Fitting a minibinder to a cofactor biosynthesis protein

How can a helical binder grip a surface that mixes greasy, polar and charged groups? At this site on a bacterial dinitrogenase iron-molybdenum cofactor biosynthesis protein, helices and loops present isoleucine, leucine and alanine among hydroxyls, amides, lysines and an aspartate. A partner must cover nonpolar surface without stranding polar groups away from water. All structures and outcomes here are computed, with no measured affinities behind them.

The target sequence: MSIMKVAISVTKAGNDATLEMRFGRCPYFAVYDSDTQAYEWFENSGIKAASGAGTGASQALLDRGVEVVISGQFGPKAAQILNSAKVKMLLAPADLPLAETIAKWQAGNLKEYAIQRY

The starting binder, 94 residues long: HEELRRLRAELSRLERRAETVEYQIYLLQKVIEAYEAILKEHRRKGNEKGVRAVEAILRVLRREHKRLVRKFTRLLSREDEVEDRIERVERALQ

Structure prediction before any mutation:
Amino acid sequence: MSIMKVAISVTKAGNDATLEMRFGRCPYFAVYDSDTQAYEWFENSGIKAASGAGTGASQALLDRGVEVVISGQFGPKAAQILNSAKVKMLLAPADLPLAETIAKWQAGNLKEYAIQRY
Amino acid sequence: HEELRRLRAELSRLERRAETVEYQIYLLQKVIEAYEAILKEHRRKGNEKGVRAVEAILRVLRREHKRLVRKFTRLLSREDEVEDRIERVERALQ
């Protein structure tokens, strides 16, 4: 089955958003639906959390049926959750425009996040 | 140092629970994969009754998978909370 929903950590809502480095504490997520080619933005409530920002953000994306997440970096607990749910994690540089990020993903030009082992 | 000992014990318990849930998710994924293979075979053979039966089973299994992932998320969130408290106590002792 083709990938239907891709989440991107972004600096703001809107088509002019750029990629945010931090997954768990980004201000917004953009969700791209590959079937409709439309974006949906939502505020990341994890940005306000005293702790567990990455775990909260992960669950919010899972609740939305996200299958791929693109961010500048992932924390270890967020990566564990997303991996356990079979969600692919991809890396993109900070400040990359949203449209370019999706274009790189579609071209297969984003590096996969490697889960760190101790 | 009694508070630190309590917090570290709590963190240890959370970590063990999280590992157990992670393994349960892994096992459930293997079961789901087996049923997905059966579904593919039924579709190839045109066995419409078999397709419907396996799809019903998969709906239940995928719902359970989501439940376990939520549980895992809650446990990892609790780990973060306890880790933050440990850090605060450790800094206060410097």
């Amino acid at each position: 089955m083709s990938i239907m929903k891709v989440a991107i950590s972004v600096t703001k809502a809107g088509n002019d958003a750029t990629l945010e480095m931090r997954f768990g504490r980004c201000p917004y997520f953009a969700v791209y639906d590959s079937d409709t080619q439309a974006y949906e933005w939502f505020e990341n409530s994890g940005i306000k959390a005293a702790s567990g920002a990455g775990t909260g953000a992960s669950q919010a994306l899972l609740d939305r049926g996200v299958e791929v997440v693109i961010s500048g970096q992932f924390g270890p607990k967020a990566a564990q959750i997303l991996n356990s749910a079979k969600v692919k994690m991809l890396l993109a540089p900070a400040d990359l425009p949203l449209a370019e990020t999706i274009a790189k993903w579609q071209a297969g030009n984003l590096k996969e996040y490697a889960i760190q082992r101790y | 140092h009694e508070e630190l000992r309590r917090l570290r014990a709590e963190l240890s318990r959370l970590e063990r629970r999280a590992e157990t849930v992670e393994y349960q998710i892994y096992l459930l994924q293997k079961v789901i994969e087996a049923y997905e293979a059966i579904l593919k075979e039924h579709r190839r053979k045109g066995n419409e009754k078999g397709v419907r039966a396996v799809e019903a089973i998969l709906r239940v299994l995928r719902r359970e998978h989501k439940r376990l992932v939520r549980k895992f998320t809650r446990l990892l969130s609790r780990e973060d909370e306890v880790e933050d408290r440990i850090e605060r106590v450790e800094r206060a002792l410097q």

Mutations always refer to the binder. Each mutant is compared with the baseline, the best design so far, and only an improvement is carried forward.

Would dropping Q29H with D80G from the panel mean missing a better binder? Q29, in the binder's first helix, rests against the target's K86. D80, in the second, touches the target's G52 and forms a salt bridge with its K77. No, predicted binding is about the same. H29 keeps the lysine contact, while G80 only grazes the target and binder E79 loses its packing on the target's K77. The lost bridge may be dispensable because other binder carboxylates serve that lysine.

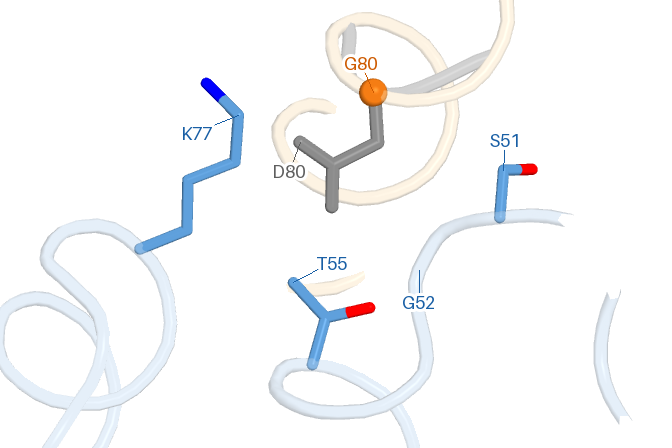
D80G beside target S51, G52, T55 and K77, with the old side chain gray, the new one orange and target residues blue. In every panel, a dashed line is a polar contact in that particular model; the description keeps to bonds found in a majority of the models.

What happens to affinity with S77T, which replaces a second-helix serine hydrogen-bonded to the target's T55? Predicted affinity rises, and this mutant becomes the baseline. Threonine keeps the bond, and binder E81 and D84 now reach the target's S51, by packing and hydrogen bonding respectively. The added methyl group may steady the hydroxyl and settle the helix against the target's loop.

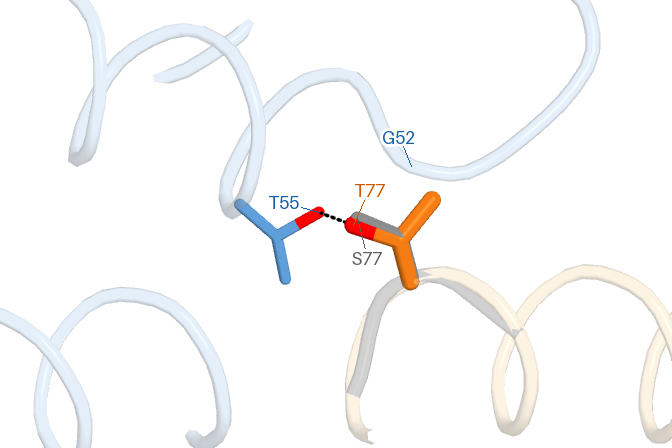
S77T with target G52 and T55.

Does the mutant with V51A and D80E hold on as well? V51, in the second helix, has no lasting target contact, while D80 meets the target's G52 and K77. Yes, just as well in the model. A51 stays clear. E80 lies against the target's K77 without the salt bridge or G52 contact, and binder E79 loses its packing. Again, the bridge appears expendable.

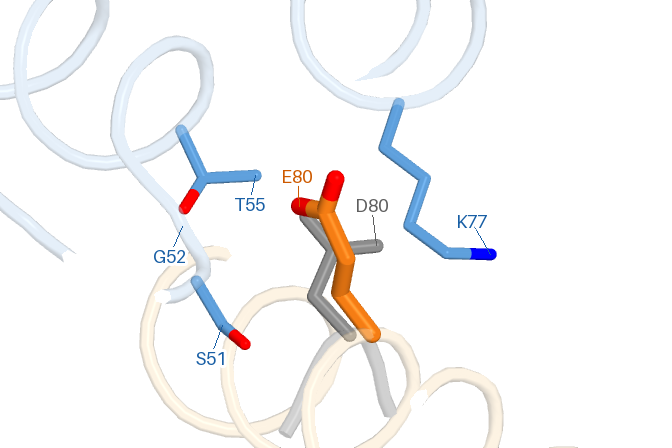
D80E with target S51, G52, T55 and K77.

Suppose T77H and D80Q are introduced, replacing the hydrogen-bond partner of the target's T55 and a salt-bridge partner of its K77. What happens? Binding is predicted to weaken. H77 keeps the bond and touches the target's G52, while neutral Q80 packs without a bridge. Binder L76 gains a contact, but T73, E79 and E81 each lose one. The bulky ring may shift the helix, though neither mutation is isolated.

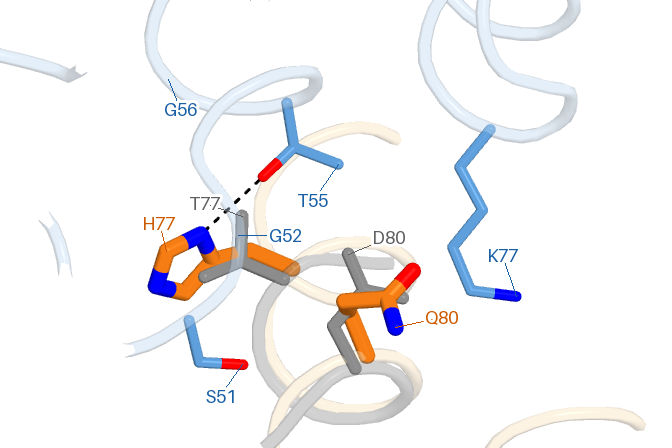
D80Q and T77H with target S51, G52, T55, G56 and K77.

Would skipping H65L with D80E cost us a better binder? H65, in the second helix, brushes the target's S84 and A85, and D80 still meets its G52 and K77. Yes, this pair is predicted to bind better, and it joins S77T in the baseline. L65 makes no lasting target contact. E80 trades the salt bridge for a hydrogen bond to the target's G52 backbone, still packing on K77. Glutamate's reach may help, or leucine may stabilize the binder's helix. D80E brought no gain alongside V51A, so it cannot simply take the credit.

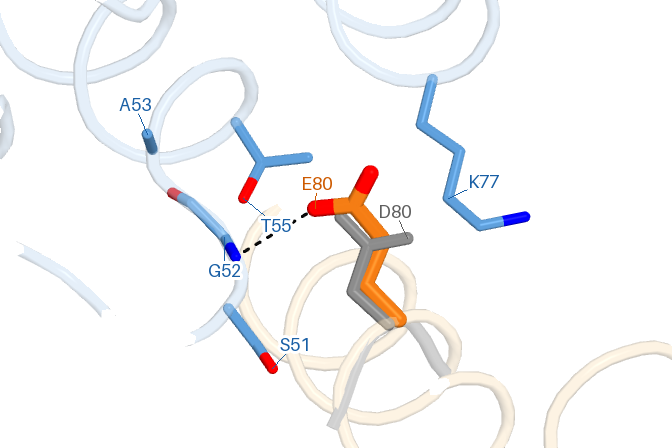
D80E with target S51, G52, A53, T55 and K77.

How does affinity respond to A34P with D84A? A34 sits in the first helix, off the interface, and D84, in the second, hydrogen-bonds to the target's S51. Computed affinity holds steady. Neither new residue engages the target, and binder E81 also loses S51, suggesting that these edge contacts contribute little. Proline usually disrupts helices, and the contacts do not explain its tolerance here.

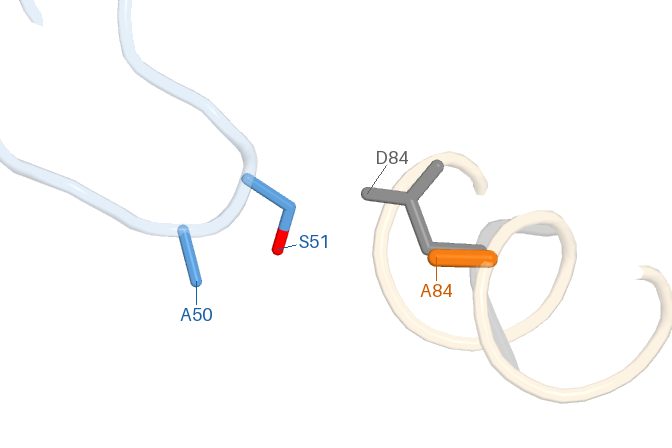
D84A with target A50 and S51.

Is the grip maintained with F72N and T77H? F72, in the second helix, lies across the target's Q80, I81 and S84, and T77 bonds to its T55. No, the predicted grip is far weaker. N72 only skims the target's S84, and binder I25 loses that residue. H77 keeps its bond and touches the target's G52, but binder E80 loses its backbone bond there. New contacts from binder E22 to target Q80 do not compensate. A small amide probably cannot replace the ring's broad nonpolar face, although histidine may share the blame.

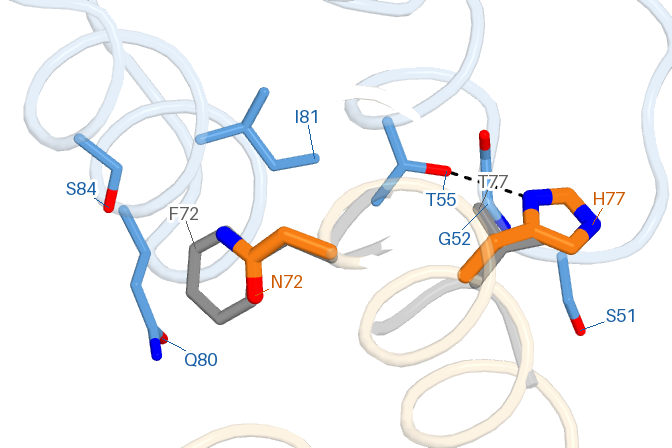
T77H and F72N with target S51, G52, T55, Q80, I81 and S84.

Suppose V51A comes alone, at its position away from the target. What changes? Probably little, by the prediction. Alanine makes no contact either, so the trimmed methyl groups seem unimportant to the interface.

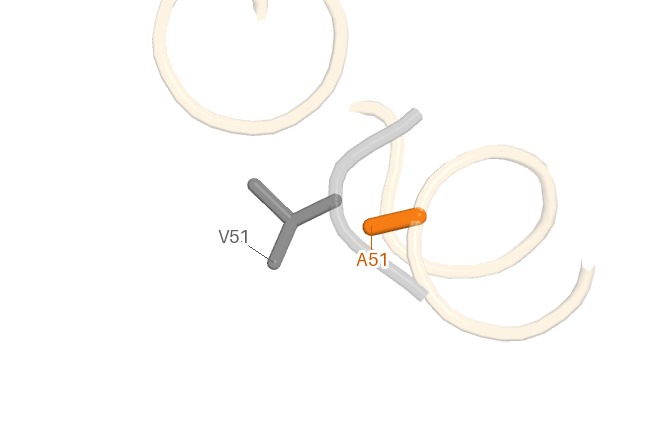
V51A, with no target residue close enough to draw.

Would leaving out I25A mean overlooking an improvement? I25 reaches from the first helix to pack against the target's S84. No, predicted binding declines. Alanine scarcely reaches the serine, although binder V69 closes on the target's S84 and A85, and binder Q29 bonds to the target's N83 backbone. This single mutation suggests that isoleucine's bulk provides packing that neighbours cannot replace.

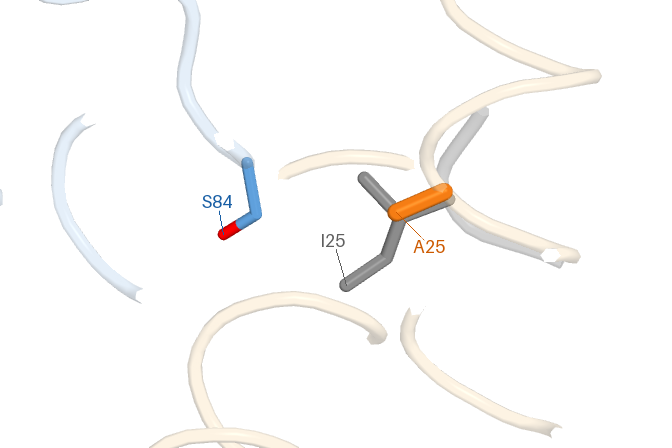
I25A with target S84.

What do V69A and R70Y do to affinity? In the second helix, V69 lightly touches the target's Q59, L62, I81, S84 and A85, while R70 forms a salt bridge with its D63. Predicted affinity falls sharply. A69 only grazes the target's Q59, Y70 packs on that glutamine without replacing the charge pair, and binder E81 loses the target's S51. Reduced nonpolar filling, the missing bridge or both could be responsible.

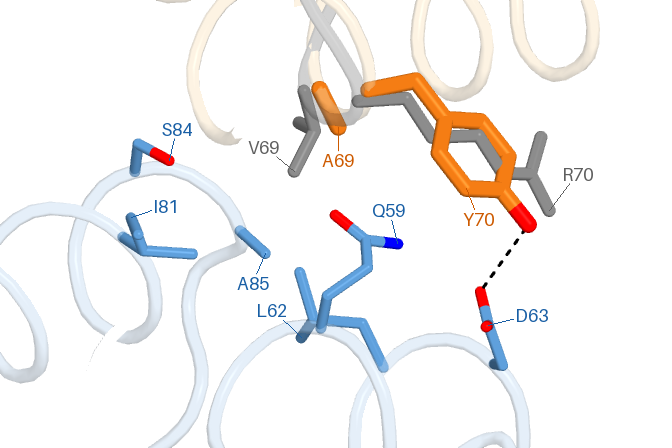
V69A and R70Y with target Q59, L62, D63, I81, S84 and A85.

Does the binder hold as well with L76Q and T77H? L76, in the second helix, nestles against the target's K77, Q80 and I81, and neighbouring T77 bonds to its T55. No, it is predicted to hold far less well. The mutant has no reliable placement, so its contacts cannot be read. A polar amide facing isoleucine is a plausible cause, but histidine is again present.

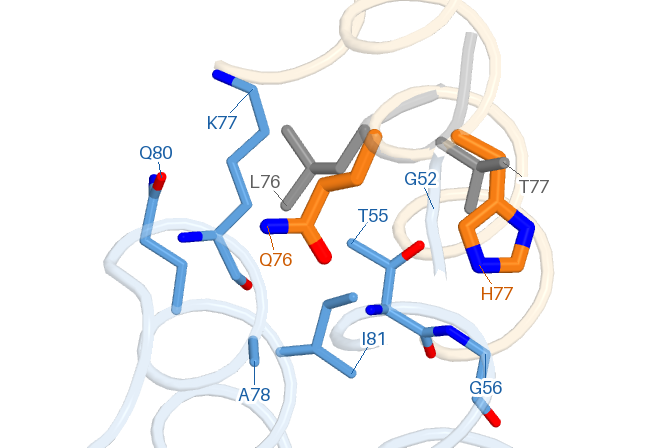
L76Q and T77H, laid onto the earlier design's pose, with target G52, T55, G56, K77, A78, Q80 and I81.

Suppose H1N alters the binder's first residue, in a loop without lasting target contact. What follows? Little change in binding is expected. Asparagine also stays clear, presumably leaving the interface undisturbed.

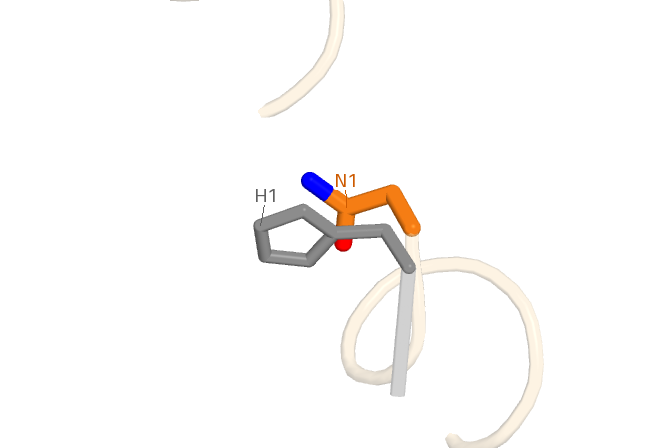
H1N, with no target residue near enough to show.

Would omitting T20A, at a first-helix position that does not engage the target, forfeit a better binder? No, modelled binding is about the same. Alanine makes no contact, and its greater preference for helices brings no evident benefit.

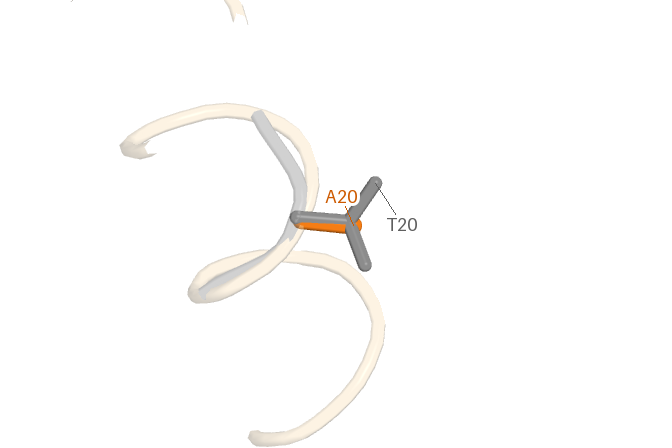
T20A, with no target residue within drawing range.

What happens to affinity when L76F replaces the leucine lying against the target's K77, Q80 and I81? Predicted affinity falls. Phenylalanine touches the same residues, and binder E22 even gains a salt bridge to the target's R117. The contacts alone do not explain the decline. A rigid, flat ring may fit less comfortably than branched leucine.

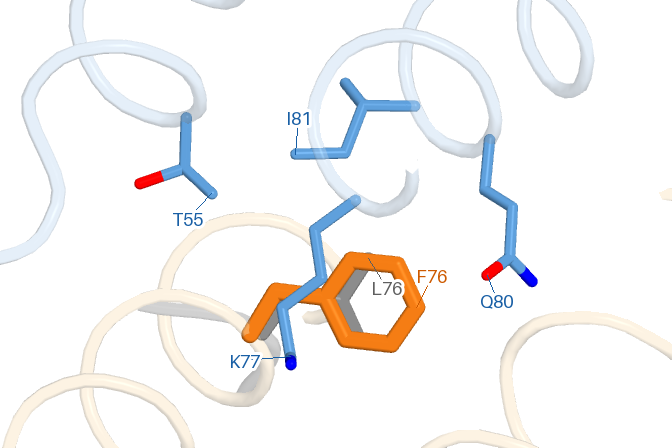
L76F with target T55, K77, Q80 and I81.

Does the A53E mutant, changed at a second-helix position off the interface, hold on as before? Yes, equally well in the prediction. The glutamate finds no target partner, so its charge probably matters little.

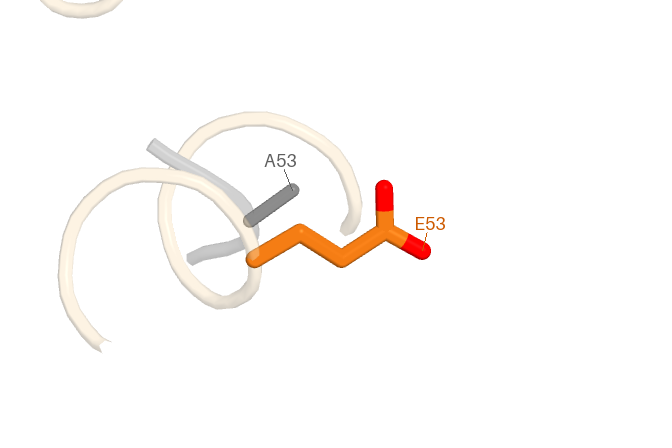
A53E, with no target residue close enough to appear.

Suppose V69R and E79Y come together. V69 skims the patch around the target's L62 and I81, and E79, further along that helix, packs and pairs with the target's K77. How does binding fare? It is predicted to weaken greatly. R69 rests on the target's A85, and Y79 touches the lysine without a bridge. Binder I25 and Q29 lose their packing, and E80 its backbone bond. Arginine may wedge the partners apart, but the lost charge pair could also matter.

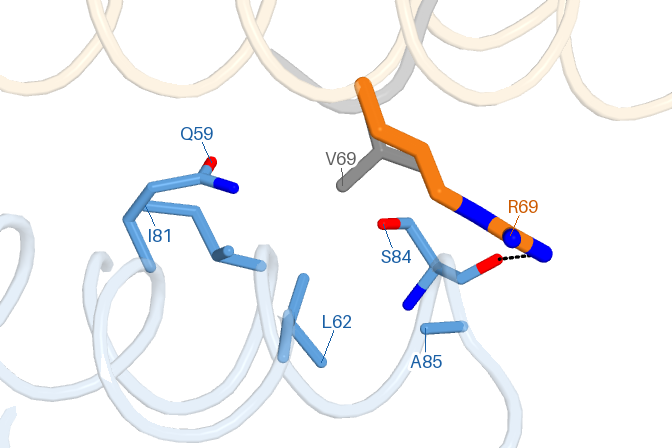
V69R with target Q59, L62, I81, S84 and A85.

The best design carries H65L, S77T and D80E. It has a confidently modelled interface and is predicted to bind far better than the start.

Its sequence: HEELRRLRAELSRLERRAETVEYQIYLLQKVIEAYEAILKEHRRKGNEKGVRAVEAILRVLRRELKRLVRKFTRLLTREEEVEDRIERVERALQ

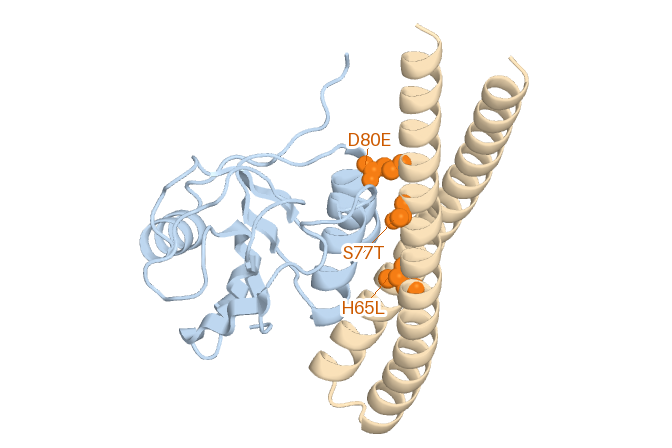
The final complex, with the target pale blue, the binder pale orange and side chains that differ from the start as orange spheres.

What does this target want? The predictions favor nonpolar packing around its Q80, I81 and S84, supplied by binder I25, F72 and L76. Single mutations support isoleucine over alanine at 25 and leucine over phenylalanine at 76. The case for an aromatic at 72 and a modest nonpolar residue at 69 rests on paired mutations.

Beside that patch, they favor threonine at binder position 77, bonding to the target's T55, with binder T73 lying against the target's T55, Q59 and I81. Binder E80 can reach the target's G52 backbone, though that position appears forgiving. Charge pairs surround the core: binder R70 meets target D63, E79 and E83 meet target K77, and E33 meets target K86. None of these is tested alone.

The predictions argue against shrinking the packing residues or making them polar. They also counsel caution with arginine at 69, tyrosine at 70 or 79, and histidine at 77, each seen only in pairs with weaker predicted binding. Changes at binder positions 1, 20, 51 and 53, away from the target, offer no computed advantage.